Client: The target is a bacterial mannose-6-phosphate isomerase type II C-terminal domain-containing protein: MTTTRRVEKPWGHELIWAHTERYVGKLLHVKQGHKLSLQYHNQKDETIHVQSGKLLFVVDEGQGLIEKEMNPGESYHIKPLTKHRMVALTDCDILEVSTPELDDVVRLEDSYGRTGTSKP

The starting nanobody, numbered sequentially, is: EVQLVESGGGLVQAGGSLRLFCAASGFTVSSYLMAWLRQAPGKRREWVAMIISSGNTYYADSVKDRFTISRDNAKNTVSLQMNSLKPEDTAIYFCAAENVRGLDSEGGSLHWGQGTQVTVSS

Modelled complex:
Amino acid sequence: MTTTRRVEKPWGHELIWAHTERYVGKLLHVKQGHKLSLQYHNQKDETIHVQSGKLLFVVDEGQGLIEKEMNPGESYHIKPLTKHRMVALTDCDILEVSTPELDDVVRLEDSYGRTGTSKP
Amino acid sequence: EVQLVESGGGLVQAGGSLRLFCAASGFTVSSYLMAWLRQAPGKRREWVAMIISSGNTYYADSVKDRFTISRDNAKNTVSLQMNSLKPEDTAIYFCAAENVRGLDSEGGSLHWGQGTQVTVSS
């Protein structure tokens, strides 16, 4: 049995249920009305999947930031260098799979005082 | 400078209705995620209703089908119609605005009003 690791966040928490040299799997629990930083990753390649709730996904697909409402069952592939932010319109559980660069976060804007850092 | 001013609170009997208003300045309400939150005595602040830039609305389960958030772009206001009020709805109600596309140079993304008291008597 592999121990799930809980990381507290200002918007909720993460449960890291897989972490190897090759991949990370985690659940993000985002409380209604909270949001993650506007951020990008230099190397981390990830896909998110909405398990429950309604997510407002803010992303730059090359023509500036746009808003996408994502329902349960929907996924988005976030390539390296893609600016993105998650905003919880309801309580959300978001599954994330990624390459293993957990500290590879560049925050452009953060509602919780973490701008310019990689702090959890 | 972003400013939000709530109004319309008051004392109402259970089963009654109130309409809250939020006057916004310093930004366009249609460009922001606009919300109402409330805080009852001794309780944590909770989200009540949201309206996003597309015009879609979202509600807490406790107020669903009784409360309606709406936006008047011409007046730059957001309102909350509260019907079938219950004593449990007694709280200070806050208007909130969030620029979900905002960069740090814009002074943060979440703004709050001062709140307006709603008291529902049984």

Consultant: Every structure and binding verdict here comes from computation rather than experiment.

Client: The first candidate makes the binder edits Ser53→Ala, Arg101→Leu and Leu103→Asp. Ser53 hydrogen-bonds to target Glu67, Arg101 salt-bridges it, and Leu103 rests on target Leu38. What happens?

Consultant: It underperforms badly in silico, so the starting design remains the reference. No reliable binding arrangement emerges, though removing two partners of Glu67 plausibly hurts.

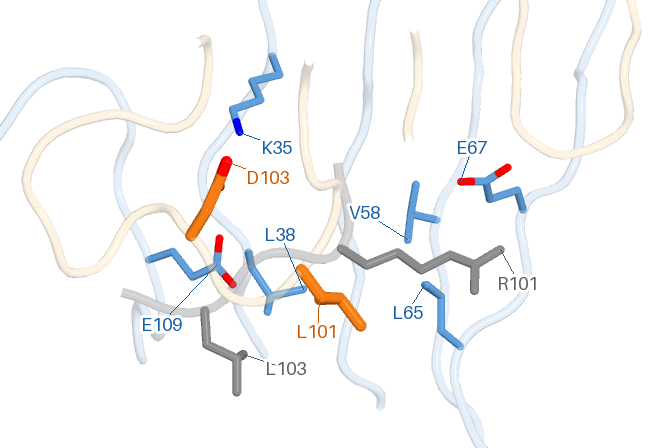
Arg101→Leu and Leu103→Asp (old side chains gray, new orange) near target Leu38, Leu65 and Glu67 (blue). Dashes in these pictures mark polar contacts in a single prediction; some don't hold up in repeat predictions, and the text doesn't count them.

Client: What about Asp104→Gly, Gly108→Leu and Ser109→Asn? The first two originals graze target Glu109, while Ser109 hydrogen-bonds to target Ser111.

Consultant: This is expected to be a much stronger binder and becomes the reference. In a shifted pose, Gly104's backbone bonds to target Arg85, Leu108 lies against target Gly33 and His34, and Asn109 bonds to target Lys35. Glycine's flexibility and leucine's bulk may seat the CDR3 loop better, but no edit is isolated.

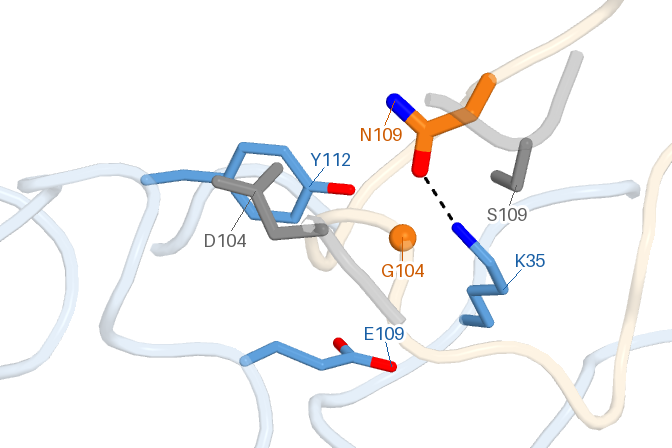
Asp104→Gly and Ser109→Asn near target Lys35, Glu109 and Tyr112.

Client: And Glu98→Asp, Leu103→Asp and Ser105→Pro? Glu98 salt-bridges target Lys35, Leu103 now contacts target Leu108 and Glu109, and Ser105 hydrogen-bonds to target Lys35 and Arg114.

Consultant: That candidate underperforms in silico. Asp98 keeps the salt bridge, but the pose moves and neither Asp103 nor Pro105 finds a lasting partner. Aspartate probably suits the leucine's greasy and acidic neighbors poorly.

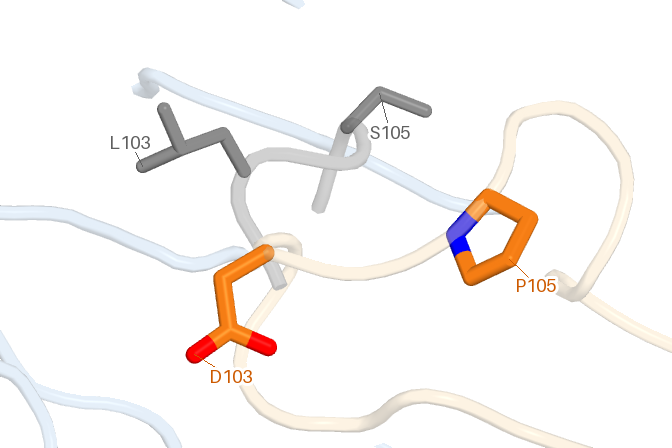
Leu103→Asp and Ser105→Pro, with the old binder overlaid on the new pose.

Client: Suppose Glu98→Asp and Ser105→Pro come with Ser31→Thr instead? Ser31, in CDR1, has no stable contact.

Consultant: It outperforms the reference in silico, and all three edits carry forward. Asp98 holds target Lys35, Pro105 only brushes the target, and Thr31 stays unengaged, so the contacts don't explain the gain. The comparison does implicate Asp103 in the previous setback.

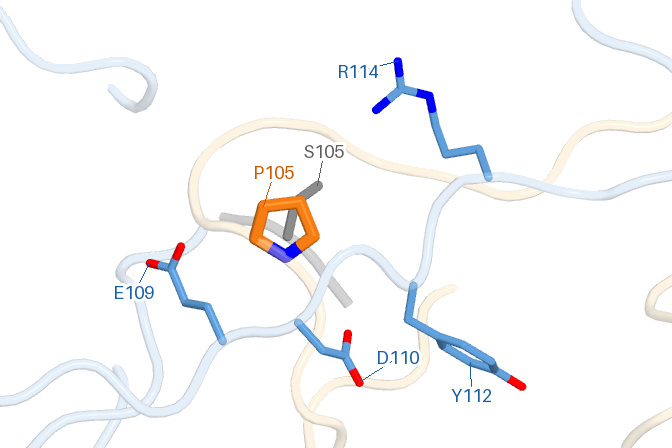
Ser105→Pro near target Glu109, Asp110, Tyr112 and Arg114.

Client: How about Gly104→Ser, Leu108→Asn and Asn109→Gly? Gly104 bonds to target Arg85, Leu108 covers target Gly33 and His34, and Asn109 now just skims target Lys35.

Consultant: Expect a much weaker binder, with the reference unchanged. Ser104 loses the Arg85 bond and Asn108 loses the packing, suggesting that one or both help anchor the loop.

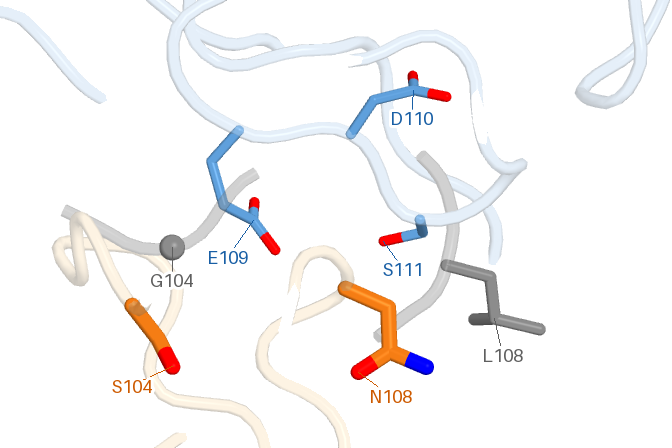
Leu108→Asn and Gly104→Ser near target Glu109, Asp110 and Ser111.

Client: What of Leu103→Thr, Gly104→Asp and Pro105→Gly? Besides its packing, Leu103 pairs backbones with target Asp110. Gly104 holds target Arg85, and Pro105 makes only glancing contacts.

Consultant: It roughly ties in silico, so the reference stays. Thr103 preserves leucine's contacts and adds a hydrogen bond to Asp110. Asp104 salt-bridges target Lys35 and Arg85, while Gly105 takes over the backbone bond to Arg85. Glycine at 104 thus seems replaceable in this setting.

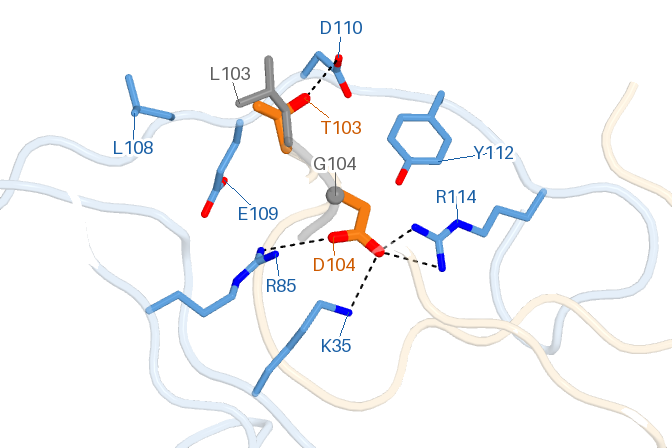
Leu103→Thr and Gly104→Asp near target Lys35, Arg85 and Asp110.

Client: Consider Tyr58→Glu, Leu103→Tyr and Glu106→Thr. Tyr58 contacts target Lys54, Leu89 and Glu69, and Leu103 pairs with target Asp110. Glu106 nestles among target Pro10, Trp11, Leu36 and Ser37, hydrogen-bonding to Trp11.

Consultant: This underperforms heavily in silico. Glu58 gains a salt bridge to Lys54, but the pose changes, Tyr103 loses the backbone pairing and Thr106 disengages. Several other CDR3 backbone bonds vanish, probably outweighing the new bridge.

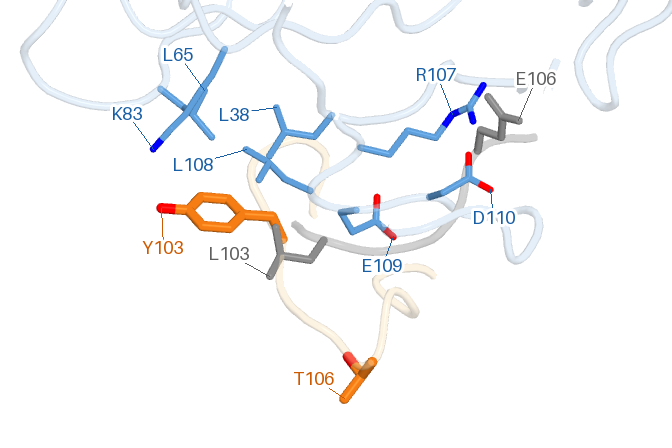
Leu103→Tyr and Glu106→Thr near target Leu38, Leu65, Leu108 and Glu109.

Client: And Arg101→Lys, Asn109→Trp and His111→Leu? Arg101 lies along target Leu65 and salt-bridges target Glu67. The other two touch little or nothing.

Consultant: It is expected to be a weaker binder. Lys101 keeps the packing but not the bridge, while Trp109 and Leu111 add nothing. Arginine's longer reach and broader charged group may matter here.

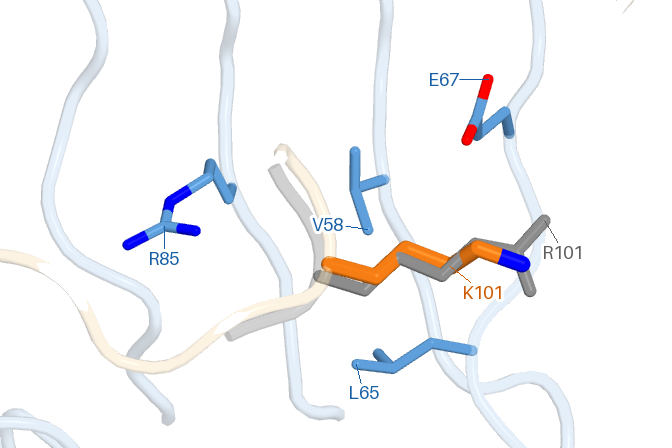
Arg101→Lys near target Val58, Leu65, Glu67 and Arg85.

Client: What about Leu103→Asp, Pro105→Gly and Leu108→Gly? The leucines meet target residues 108–110 and 33–34 respectively, while the proline is only loosely involved.

Consultant: In silico, it underperforms by a wide margin. Asp103 makes only fleeting contact, and neither glycine holds the target. Losing both leucines' packing is the likely cost.

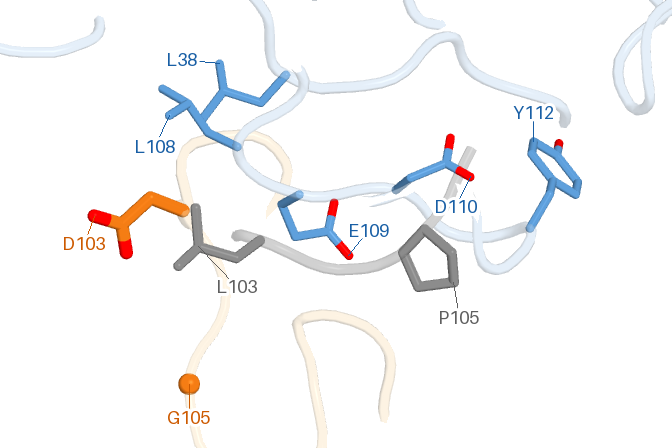
Leu103→Asp and Pro105→Gly near target Leu38, Leu108 and Glu109.

Client: How do Asn56→Tyr, Arg101→Lys and Glu106→Asp fare? The originals bond to target Glu69, Glu67 and Trp11, respectively.

Consultant: A much weaker binder is expected. Tyr56 scarcely reaches Glu69, Lys101 again lacks the salt bridge, and Asp106 loses its hold. Aspartate keeps the charge but may be too short to reach Trp11.

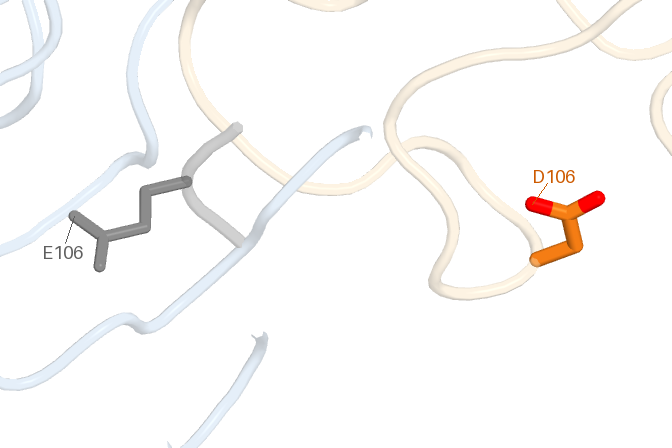
Glu106→Asp, with the old binder overlaid on the new pose.

Client: And Leu103→Asp, Gly104→Asp and Leu108→Ser? These positions engage target residues 108–110, Arg85 and 33–34, respectively.

Consultant: The candidate underperforms sharply in silico. None of the new residues keeps a stable contact, the pose shifts, and binder Glu106 loses its bond to target Trp11. Since Asp104 is tolerated in another combination, the lost leucines look more responsible.

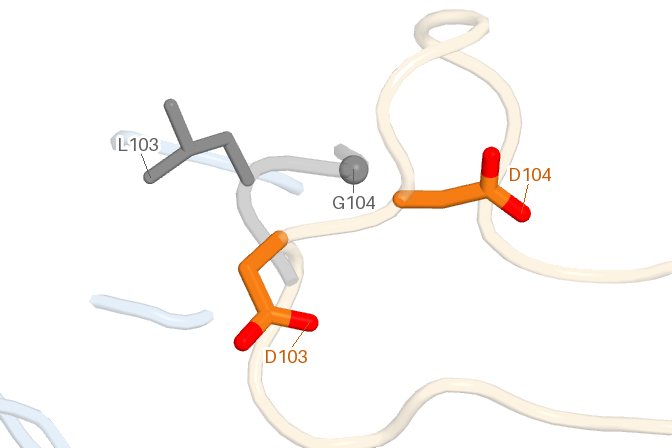
Leu103→Asp and Gly104→Asp, with the old binder overlaid on the new pose.

Client: What about Asn56→His, Asn99→Ser and Leu108→Val? Asn56 bonds to target Glu69, Asn99 grazes target Arg85, and Leu108 covers target Gly33 and His34.

Consultant: It is expected to be a far weaker binder. His56 and Ser99 match their predecessors' contacts, but Val108 disengages, and the altered pose loses two backbone bonds to Arg85. Valine, though hydrophobic, may lack the necessary reach.

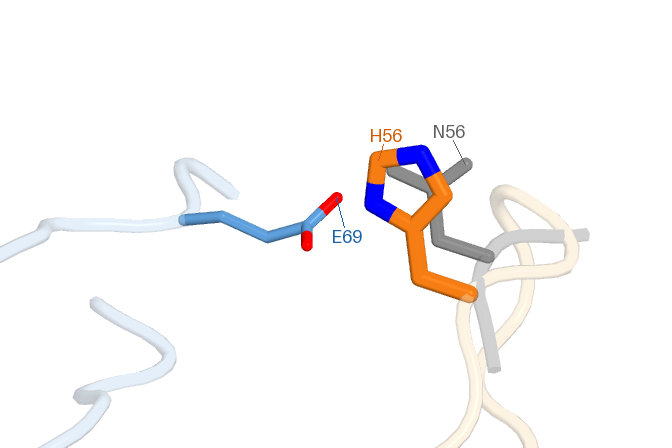
Asn56→His beside target Glu69.

Client: Take Asp98→Tyr, Leu103→His and Asn109→Gln. Asp98 salt-bridges target Lys35, Asn109 skims it, and Leu103 lies along target residues 108–110.

Consultant: That underperforms greatly in silico. Tyr98 touches Lys35 without pairing charges, His103 moves to target Leu65, and Gln109 has no partner. The lost bridge and the displaced residue 103 could both contribute.

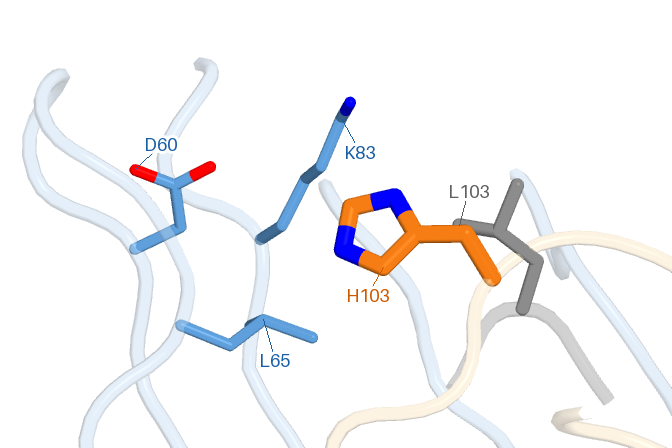
Leu103→His near target Asp60, Leu65 and Lys83.

Client: And Ser53→Tyr, Asn109→Glu and His111→Ser? Of the originals, only Ser53 has a firm contact, its hydrogen bond to target Glu67.

Consultant: The expectation is a much weaker binder. Tyr53 leans on target Leu56 and Glu67 without that bond, while the other two remain peripheral. A small hydroxyl side chain may fit better, although the added negative charge could also hurt.

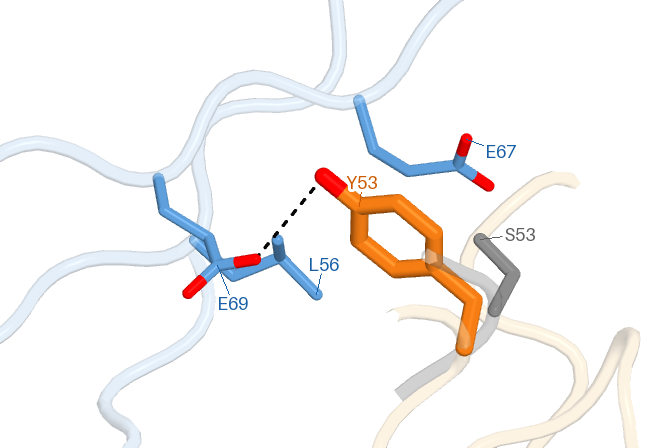
Ser53→Tyr near target Leu56, Glu67 and Glu69.

Client: What of Glu106→Met, Asn109→Trp and His111→Gln? Glu106 bonds to target Trp11, Asn109 brushes target Lys35, and His111 is free.

Consultant: It underperforms severely in silico. Trp109 reaches target Gly33, but Met106 finds no stable contact and the pose moves. Methionine probably cannot replace glutamate as a hydrogen-bond acceptor for Trp11.

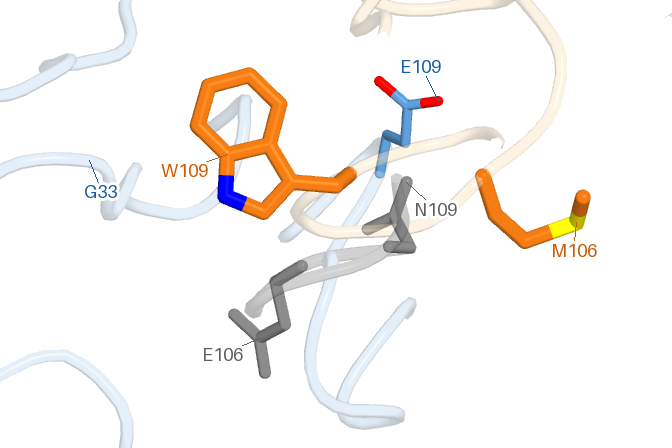
Glu106→Met and Asn109→Trp near target Gly33 and Glu109.

Client: How about Met50→Asp, Tyr58→Asp and Leu103→Arg? Met50 rests on target Gln32 and Leu89, Tyr58 bonds to target Glu69, and Leu103 pairs with target Asp110.

Consultant: This is expected to be a weaker binder. Arg103 retains leucine's contacts, and Asp58 salt-bridges target Lys54. However, both aspartates sit near Glu69, which likely repels them, and binder Ser54 loses its bond there. Framework Trp47 also loses its packing.

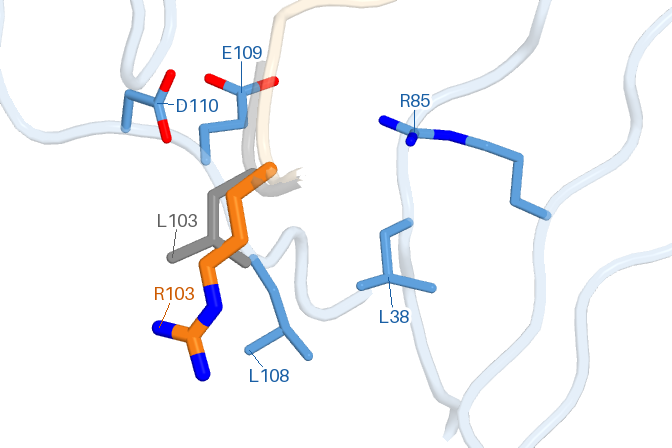
Leu103→Arg near target Leu108, Glu109 and Asp110.

Client: And Ser53→Tyr, Pro105→Tyr and Gly107→Phe? Ser53 bonds to target Glu67, Pro105 touches lightly, and Gly107 pairs backbones with target Lys35.

Consultant: In silico, it underperforms by a long way. Both bonds disappear, Tyr105 only grazes the target, and binder Glu106 leaves target Trp11 as the pose shifts. Phenylalanine may be too bulky for glycine's close approach.

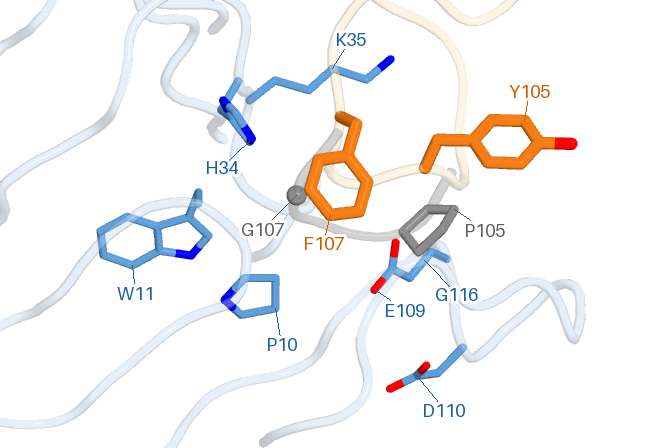
Gly107→Phe and Pro105→Tyr near target Trp11, His34, Lys35 and Glu109.

Client: Which design comes out best?

Consultant: The fourth candidate, which carries Ser31→Thr, Glu98→Asp, Asp104→Gly, Ser105→Pro, Gly108→Leu and Ser109→Asn. It is expected to be a much stronger binder than the starting design, with a confidently modelled interface.

Its sequence is: EVQLVESGGGLVQAGGSLRLFCAASGFTVSTYLMAWLRQAPGKRREWVAMIISSGNTYYADSVKDRFTISRDNAKNTVSLQMNSLKPEDTAIYFCAADNVRGLGPEGLNLHWGQGTQVTVSS

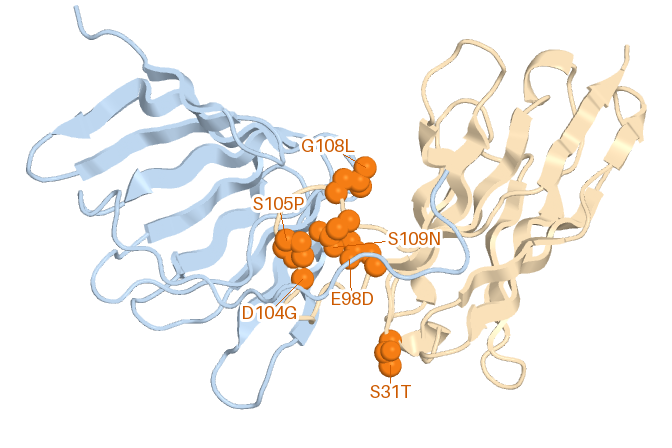
The final complex, with the target pale blue, the binder pale orange and edited side chains as orange spheres.

Client: So what does this target want from a binder?

Consultant: The predictions favor a closely seated CDR3, with an acid at 98 for target Lys35, arginine at 101 for target Glu67, glutamate at 106 for target Trp11, and leucine at 108 against target Gly33 and His34. Leucine suits 103, though threonine and arginine also keep its contacts. Glycines at 102, 104 and 107 supply backbone bonds to target Arg85 and Lys35.

Elsewhere, they favor packing from binder Trp47, Met50 and Ile52, and hydrogen-bond donors at 53, 54, 56 and 58 facing target Glu67 and Glu69. They argue against acids at binder 50, 58 or 103, aromatic bulk at 53 or 107, and shorter side chains at 101, 106 or 108. Because the edits come in groups, these preferences remain inferences.